Designing a minibinder against a bacterial ubiquitin

The target is ubiquitin from the bacterium Virgibacillus, and the chain used here may be one domain of the full protein. The binder is a minibinder, a single small chain of 70 residues.

Target sequence: MYIHVTVNIERYHQENIELRLSDQFMIKQLIDITWQAKQIEGKPREGHWIRVKNKERVYNGGLTLQACGITTGDCIEIL

Starting binder sequence: MKIIRVRASDKKTRRKMMKIAAKFEKEIVAIVRFVKDGDYYYFVFKKKEAAERFISALKKEGLEYKVIEN

The site on the target has two main parts. One is an edge strand with its adjoining loop, running from Glu15 to Ser22. The other is a helix, where Asp32, Ile33, Gln36, Ala37 and Lys38 face the binder, followed by Gln39 just past its end. The surface is mixed: greasy patches at Ile17, Leu19 and Ile33, charges at Glu15, Glu18 and Lys38, and uncharged polar glutamines.

The starting binder lays its second strand, Val29 to Phe34, alongside the target's strand, and the two are joined by backbone hydrogen bonds. Its first residues and its C-terminal tail reach the helix. Every structure and every effect on binding described below was computed by a prediction model, not measured. Each variant carries one edit to the current lead, which at first is the starting design.

Any binding benefit from F34E? Phe34 sits at the end of the binder's second strand, where its ring lies against the target's Glu15, Ile17 and Lys38. Yes, a large predicted benefit, and the edit is carried forward. Glu34 now forms a salt bridge with the target's Lys38. Elsewhere, the binder's Arg33 pairs with Glu18, and its Tyr42 comes to rest on Ala37. The likely reason is charge: a negative side chain suits a lysine better than an aromatic ring does.

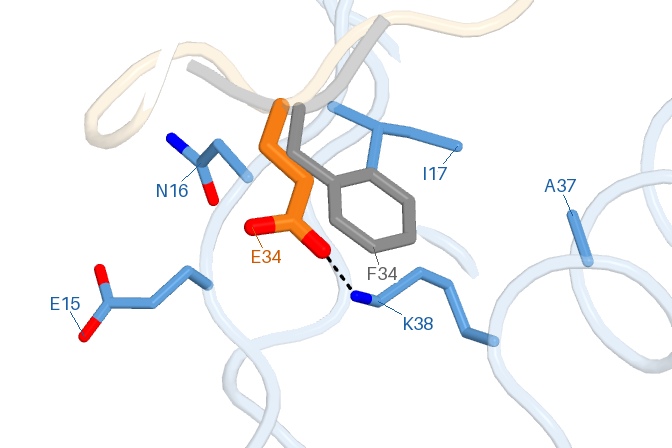
The F34E edit, with the old side chain in gray, the new one in orange and the target's Glu15, Asn16, Ile17, Ala37 and Lys38 in blue. These views use one predicted model apiece and draw its polar contacts as dashes; some don't hold up in repeat predictions, and the text doesn't count them.

Could you kindly advise me whether V29A weakens or strengthens the grip of this binder on the target? Val29 is at the start of the same strand, with its side chain against the target's Phe25. It weakens the grip, by prediction, so Val29 stays. Ala29 has only faint contact with Phe25 and its neighbors, and the binder's Ile68 also loses its touch on Gln36. Alanine is probably too small to fill the space beside a large aromatic ring.

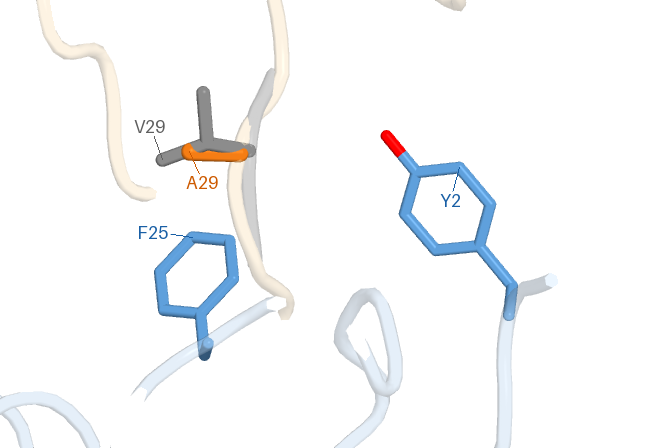
The V29A edit, shown with the target's Tyr2 and Phe25.

Suppose E69P were introduced into the binder. What would happen to its binding? Glu69 is in the C-terminal tail, and its backbone hydrogen-bonds to the target's Gln39. Binding would likely improve, and the edit joins the current lead. Pro69 keeps that backbone bond, adds one to Gln36, and rests its ring on Gln39. Proline is the most rigid of the residues, so it may help hold the tail in a shape that fits, though that is an inference.

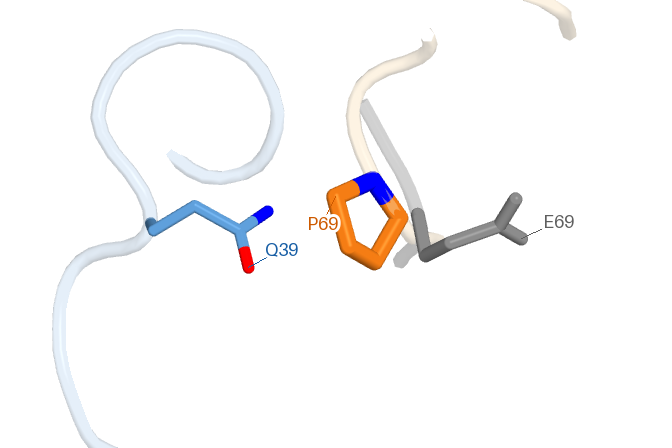
The E69P edit, shown with the target's Gln39.

Any binding benefit from N70Q? Asn70 is the binder's last residue, and it hydrogen-bonds to the target's Gln36. No benefit and no harm, according to the model, so the current lead is unchanged. Gln70 keeps only a slight contact with Gln36, and the hydrogen bond is gone. The two side chains share the same chemistry and differ in length, and the lost bond apparently contributes little to the predicted binding.

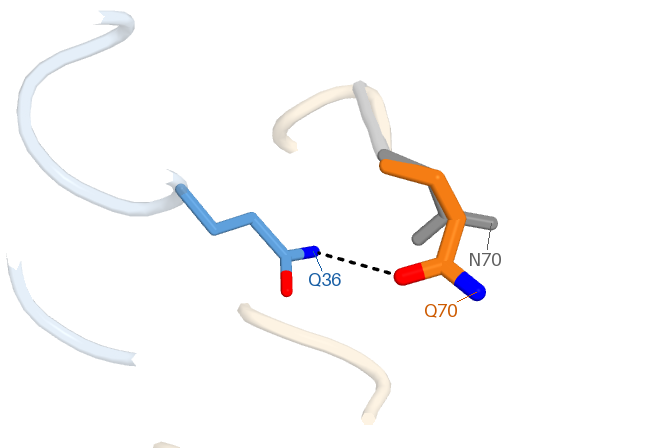
The N70Q edit, shown with the target's Gln36.

Could you kindly advise me whether P69N weakens or strengthens the grip of this binder on the target? In the current lead, Pro69 bonds through its backbone to the target's Gln36 and Gln39 and lies against Gln39. The predicted grip weakens, and Pro69 is kept. Asn69 holds no lasting contact with the target, and the binder's Ile68 and Val44 lose contacts with the helix, while Met1 and Ile31 each gain one. Asparagine is polar, like the glutamines it faces, but more flexible than proline, which may be why the tail lets go.

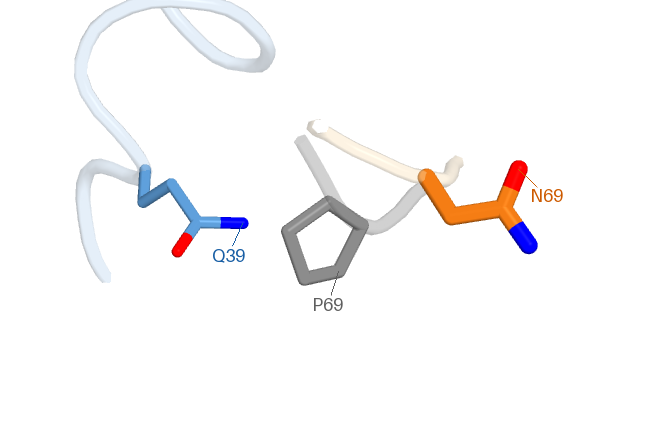
The P69N edit, shown with the target's Gln39.

Suppose D39I were introduced into the binder. What would happen to its binding? Asp39 is in a loop and touches nothing on the target. Probably little change at all, and the lead stands. Ile39 doesn't reach the target either. Some contacts shift elsewhere: Arg33 loses its salt bridge with Glu18, Val35 loses its backbone pairing with Asn16, and Lys36 ends up near the target's Lys38, a like charge. The contacts don't show why these losses cost nothing in the prediction.

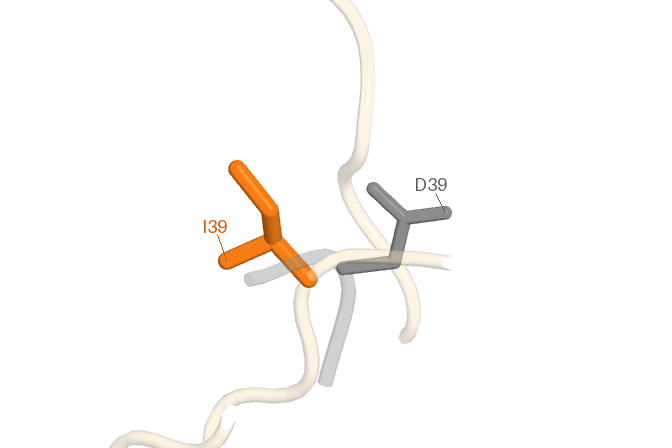
The D39I edit, at a position with no target residue close enough to be drawn.

Any binding benefit from E34D? Glu34 holds the salt bridge with the target's Lys38. No predicted benefit, and no harm either, so glutamate remains. Asp34 makes the same salt bridge from a side chain one carbon shorter. Two contacts disappear elsewhere, the Arg33 pairing with Glu18 and Pro69's backbone bond to Gln36. The simplest reading is that a negative charge matters here more than the exact length of the side chain carrying it.

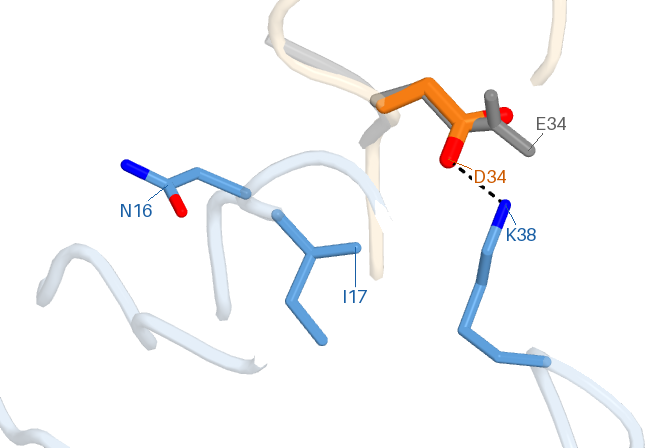
The E34D edit, shown with the target's Asn16, Ile17 and Lys38.

Could you kindly advise me whether K36Q weakens or strengthens the grip of this binder on the target? Lys36 follows the second strand, in a loop, and lies against the target's Glu15. Neither, since the predicted grip is essentially unchanged, and Lys36 stays. Gln36 of the binder rests on Glu15 just as the lysine did. A positive charge beside a glutamate sounds valuable, but the model shows no salt bridge here, which may be why losing the charge matters so little.

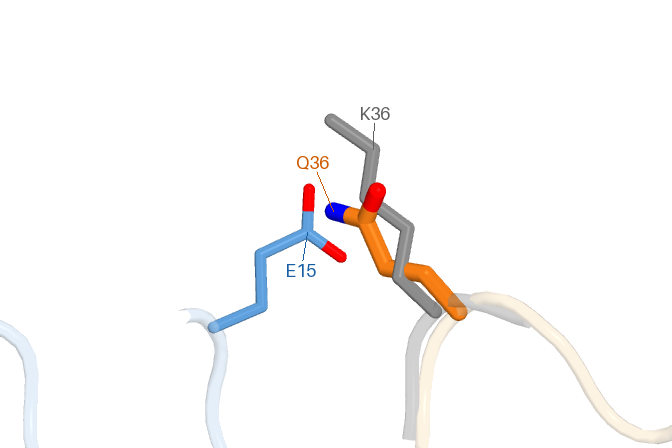
The K36Q edit, shown with the target's Glu15.

Suppose M1R were introduced into the binder. What would happen to its binding? Met1 is the first residue, and its side chain sits on the target's Ile33. Probably little change, so the lead keeps its methionine. Arg1 still covers Ile33, and it also touches Asp32 and hydrogen-bonds to Gln36. That looks like a richer set of contacts, yet the prediction doesn't reward it. One possible reason is that a long, charged side chain at a chain end gives up about as much in water and freedom as it gains.

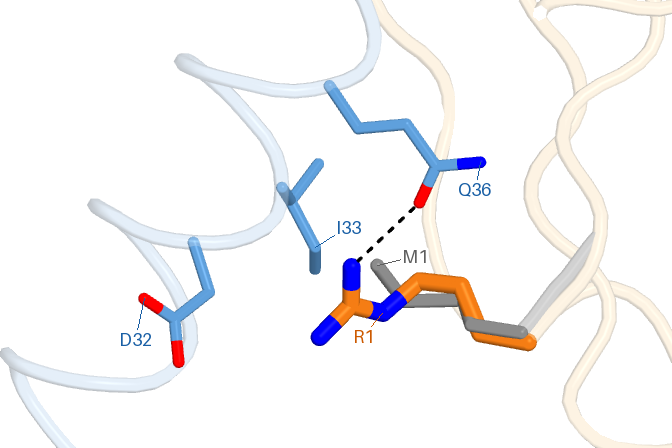
The M1R edit, shown with the target's Asp32, Ile33 and Gln36.

Any binding benefit from E34F? This puts a ring in place of Glu34 and its salt bridge with the target's Lys38. None. It's a large liability by prediction, and Glu34 stays. Phe34 touches more of the target, lying against Glu15, Ile17, Ala37 and Lys38, but it can't pair with the lysine's charge. More contact doesn't mean better predicted binding, and the likely cause is a greasy ring set among charged groups.

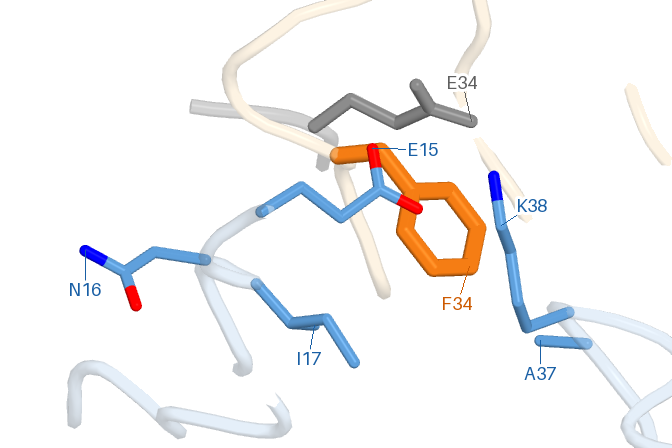
The E34F edit, shown with the target's Glu15, Asn16, Ile17, Ala37 and Lys38.

Could you kindly advise me whether K36N weakens or strengthens the grip of this binder on the target? Lys36 rests against the target's Glu15, as before. Neither, as the model sees it, and the lysine is kept. Asn36 swaps that contact for a hydrogen bond to Glu15, while Pro69's backbone bond to Gln36 drops out. A short polar side chain seems to serve about as well as a long charged one at this spot.

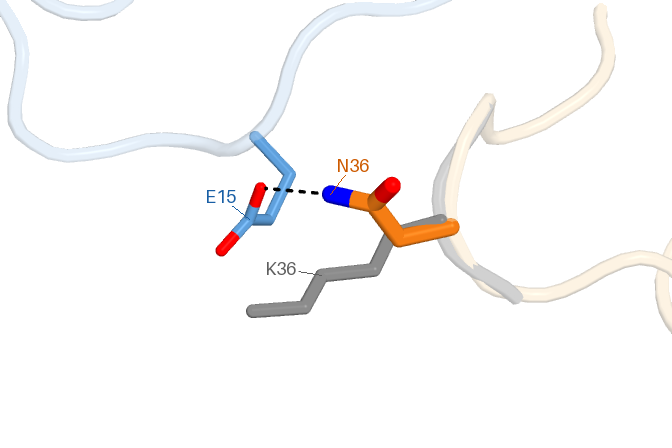
The K36N edit, shown with the target's Glu15.

Suppose V35T were introduced into the binder. What would happen to its binding? Val35 comes just after the second strand. Its backbone pairs with that of the target's Asn16, and its side chain lies against Asn16, Ile17 and Glu18. Little change is expected, and Val35 stays. Thr35 keeps all of those contacts, and its side chain adds a hydrogen bond to the backbone of Asn16, while Arg33 loses its salt bridge with Glu18. Threonine is close to valine in size, which probably explains why the fit survives.

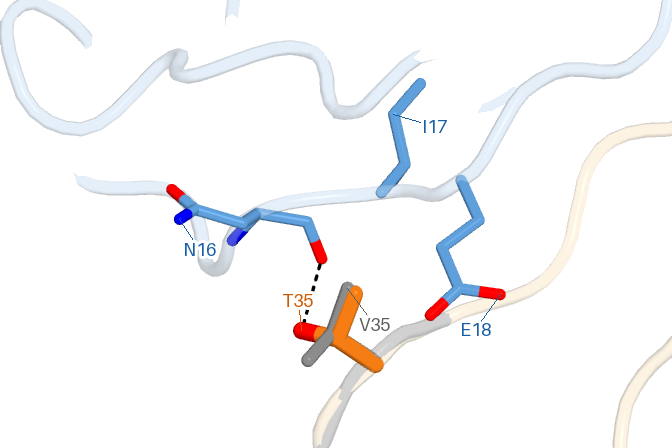
The V35T edit, shown with the target's Asn16, Ile17 and Glu18.

Any binding benefit from M1T? Met1 covers the target's Ile33. No benefit, no harm in the prediction, and methionine remains. Thr1 loses Ile33 and only grazes Gln36, and the binder's Lys36 also comes away from Glu15. Since a small polar residue does as well as the methionine, this end of the chain probably adds little to the predicted binding.

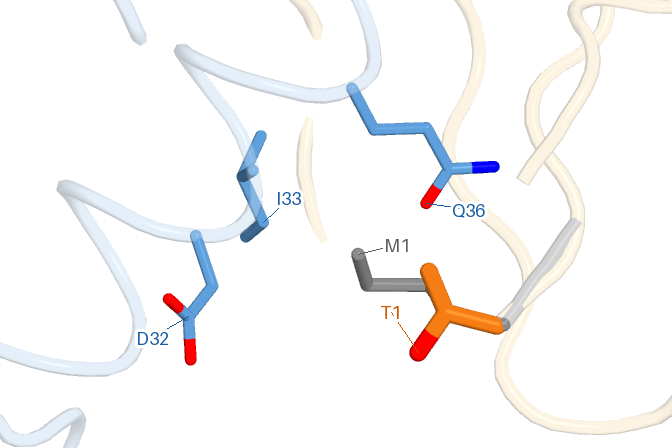
The M1T edit, shown with the target's Asp32, Ile33 and Gln36.

Could you kindly advise me whether P69L weakens or strengthens the grip of this binder on the target? Pro69 holds Gln36 and Gln39 through its backbone and rests on Gln39. It weakens the grip, the model predicts, so proline stays. Leu69 keeps only a slight contact with Gln39, and the neighboring Ile68 and Asn70 both lose Gln36. Leucine is as greasy as proline but far more flexible, so rigidity is again a plausible reason.

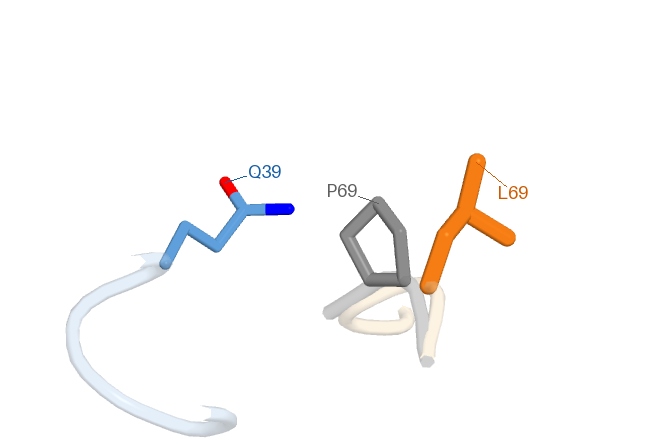
The P69L edit, shown with the target's Gln39.

Suppose R33Y were introduced into the binder. What would happen to its binding? Arg33 is in the second strand, where its backbone pairs with that of the target's Glu18 and its side chain forms a salt bridge with the same residue. Probably little change at all, and the arginine stays. Tyr33 keeps the backbone pairing and lays its ring against Glu18 instead. The surviving backbone bond and the new ring contact may together make up for the lost charge pair.

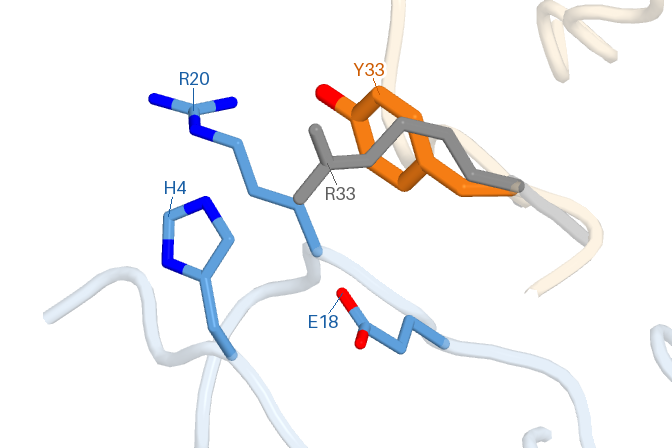
The R33Y edit, shown with the target's His4, Glu18 and Arg20.

Any binding benefit from I68A? Ile68 is in the C-terminal tail, with its side chain on the target's Gln36 and Gln39. None. It's a predicted liability, and Ile68 is kept. Ala68 only grazes Gln36, and Pro69's backbone bond to Gln36 is lost as well. Alanine is likely too small to cover the stretch of surface that isoleucine does.

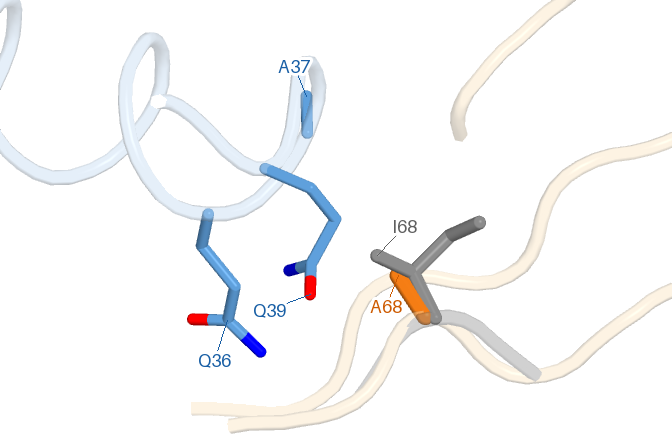
The I68A edit, shown with the target's Gln36, Ala37 and Gln39.

Could you kindly advise me whether I3M weakens or strengthens the grip of this binder on the target? Ile3 is in the first strand and lies against the target's Gln36 and Ala37. Neither, because the predicted grip is about the same, and Ile3 stays. Met3 keeps both contacts and reaches Ile33 too, while Met1 and Val44 lose their own hold on Ile33. One greasy side chain seems to replace others over the same patch, which would leave little net change.

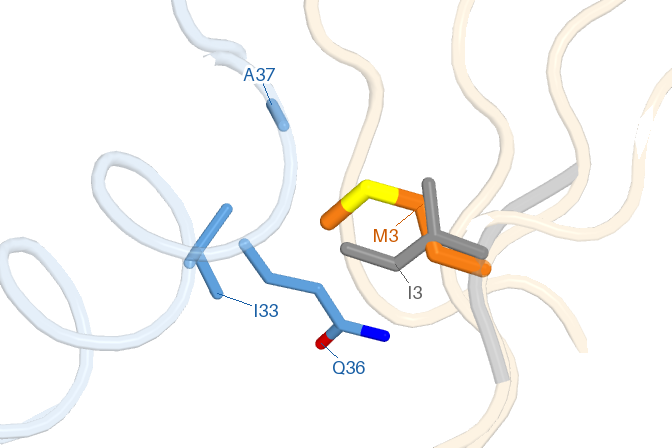
The I3M edit, shown with the target's Ile33, Gln36 and Ala37.

The best design overall is therefore the starting binder with two edits, F34E and E69P. It is predicted to bind far better than the start.

Final binder sequence: MKIIRVRASDKKTRRKMMKIAAKFEKEIVAIVREVKDGDYYYFVFKKKEAAERFISALKKEGLEYKVIPN

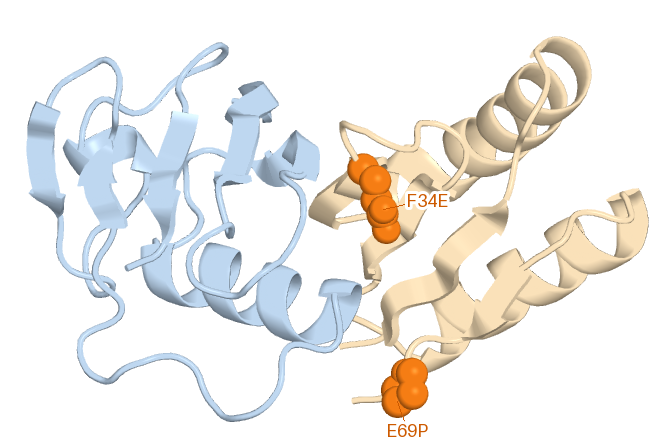
The whole final complex, with the target in pale blue, the binder in pale orange and the side chains that differ from the start as orange spheres.

What does this target want from a binder? Above all, the predictions favor a negative charge at position 34, facing the target's Lys38. Glutamate and aspartate do equally well there, while phenylalanine is far worse despite touching more residues. A greasy ring at that spot is the first thing to avoid.

Next comes the tail. Position 69 favors proline over glutamate, asparagine and leucine, which differ in charge and polarity but are all more flexible. Its bond to Gln36 is lost in several variants that hold their rank, so that bond alone is unlikely to be the reason. Position 68 needs a greasy side chain with some bulk over Gln36 and Gln39, and position 29 needs the same against Phe25. Trimming either one to alanine costs predicted binding.

Other positions are more tolerant. Position 33 accepts arginine or tyrosine beside Glu18, position 35 accepts valine or threonine, and position 3 accepts isoleucine or methionine. Positions 1, 36 and 70 took every edit tried with little change, and position 39 doesn't touch the target. The wider lesson is to match charge where the target offers a lone lysine, keep bulk where the binder covers a ring or a flat patch, and not to count contacts as if each were worth the same.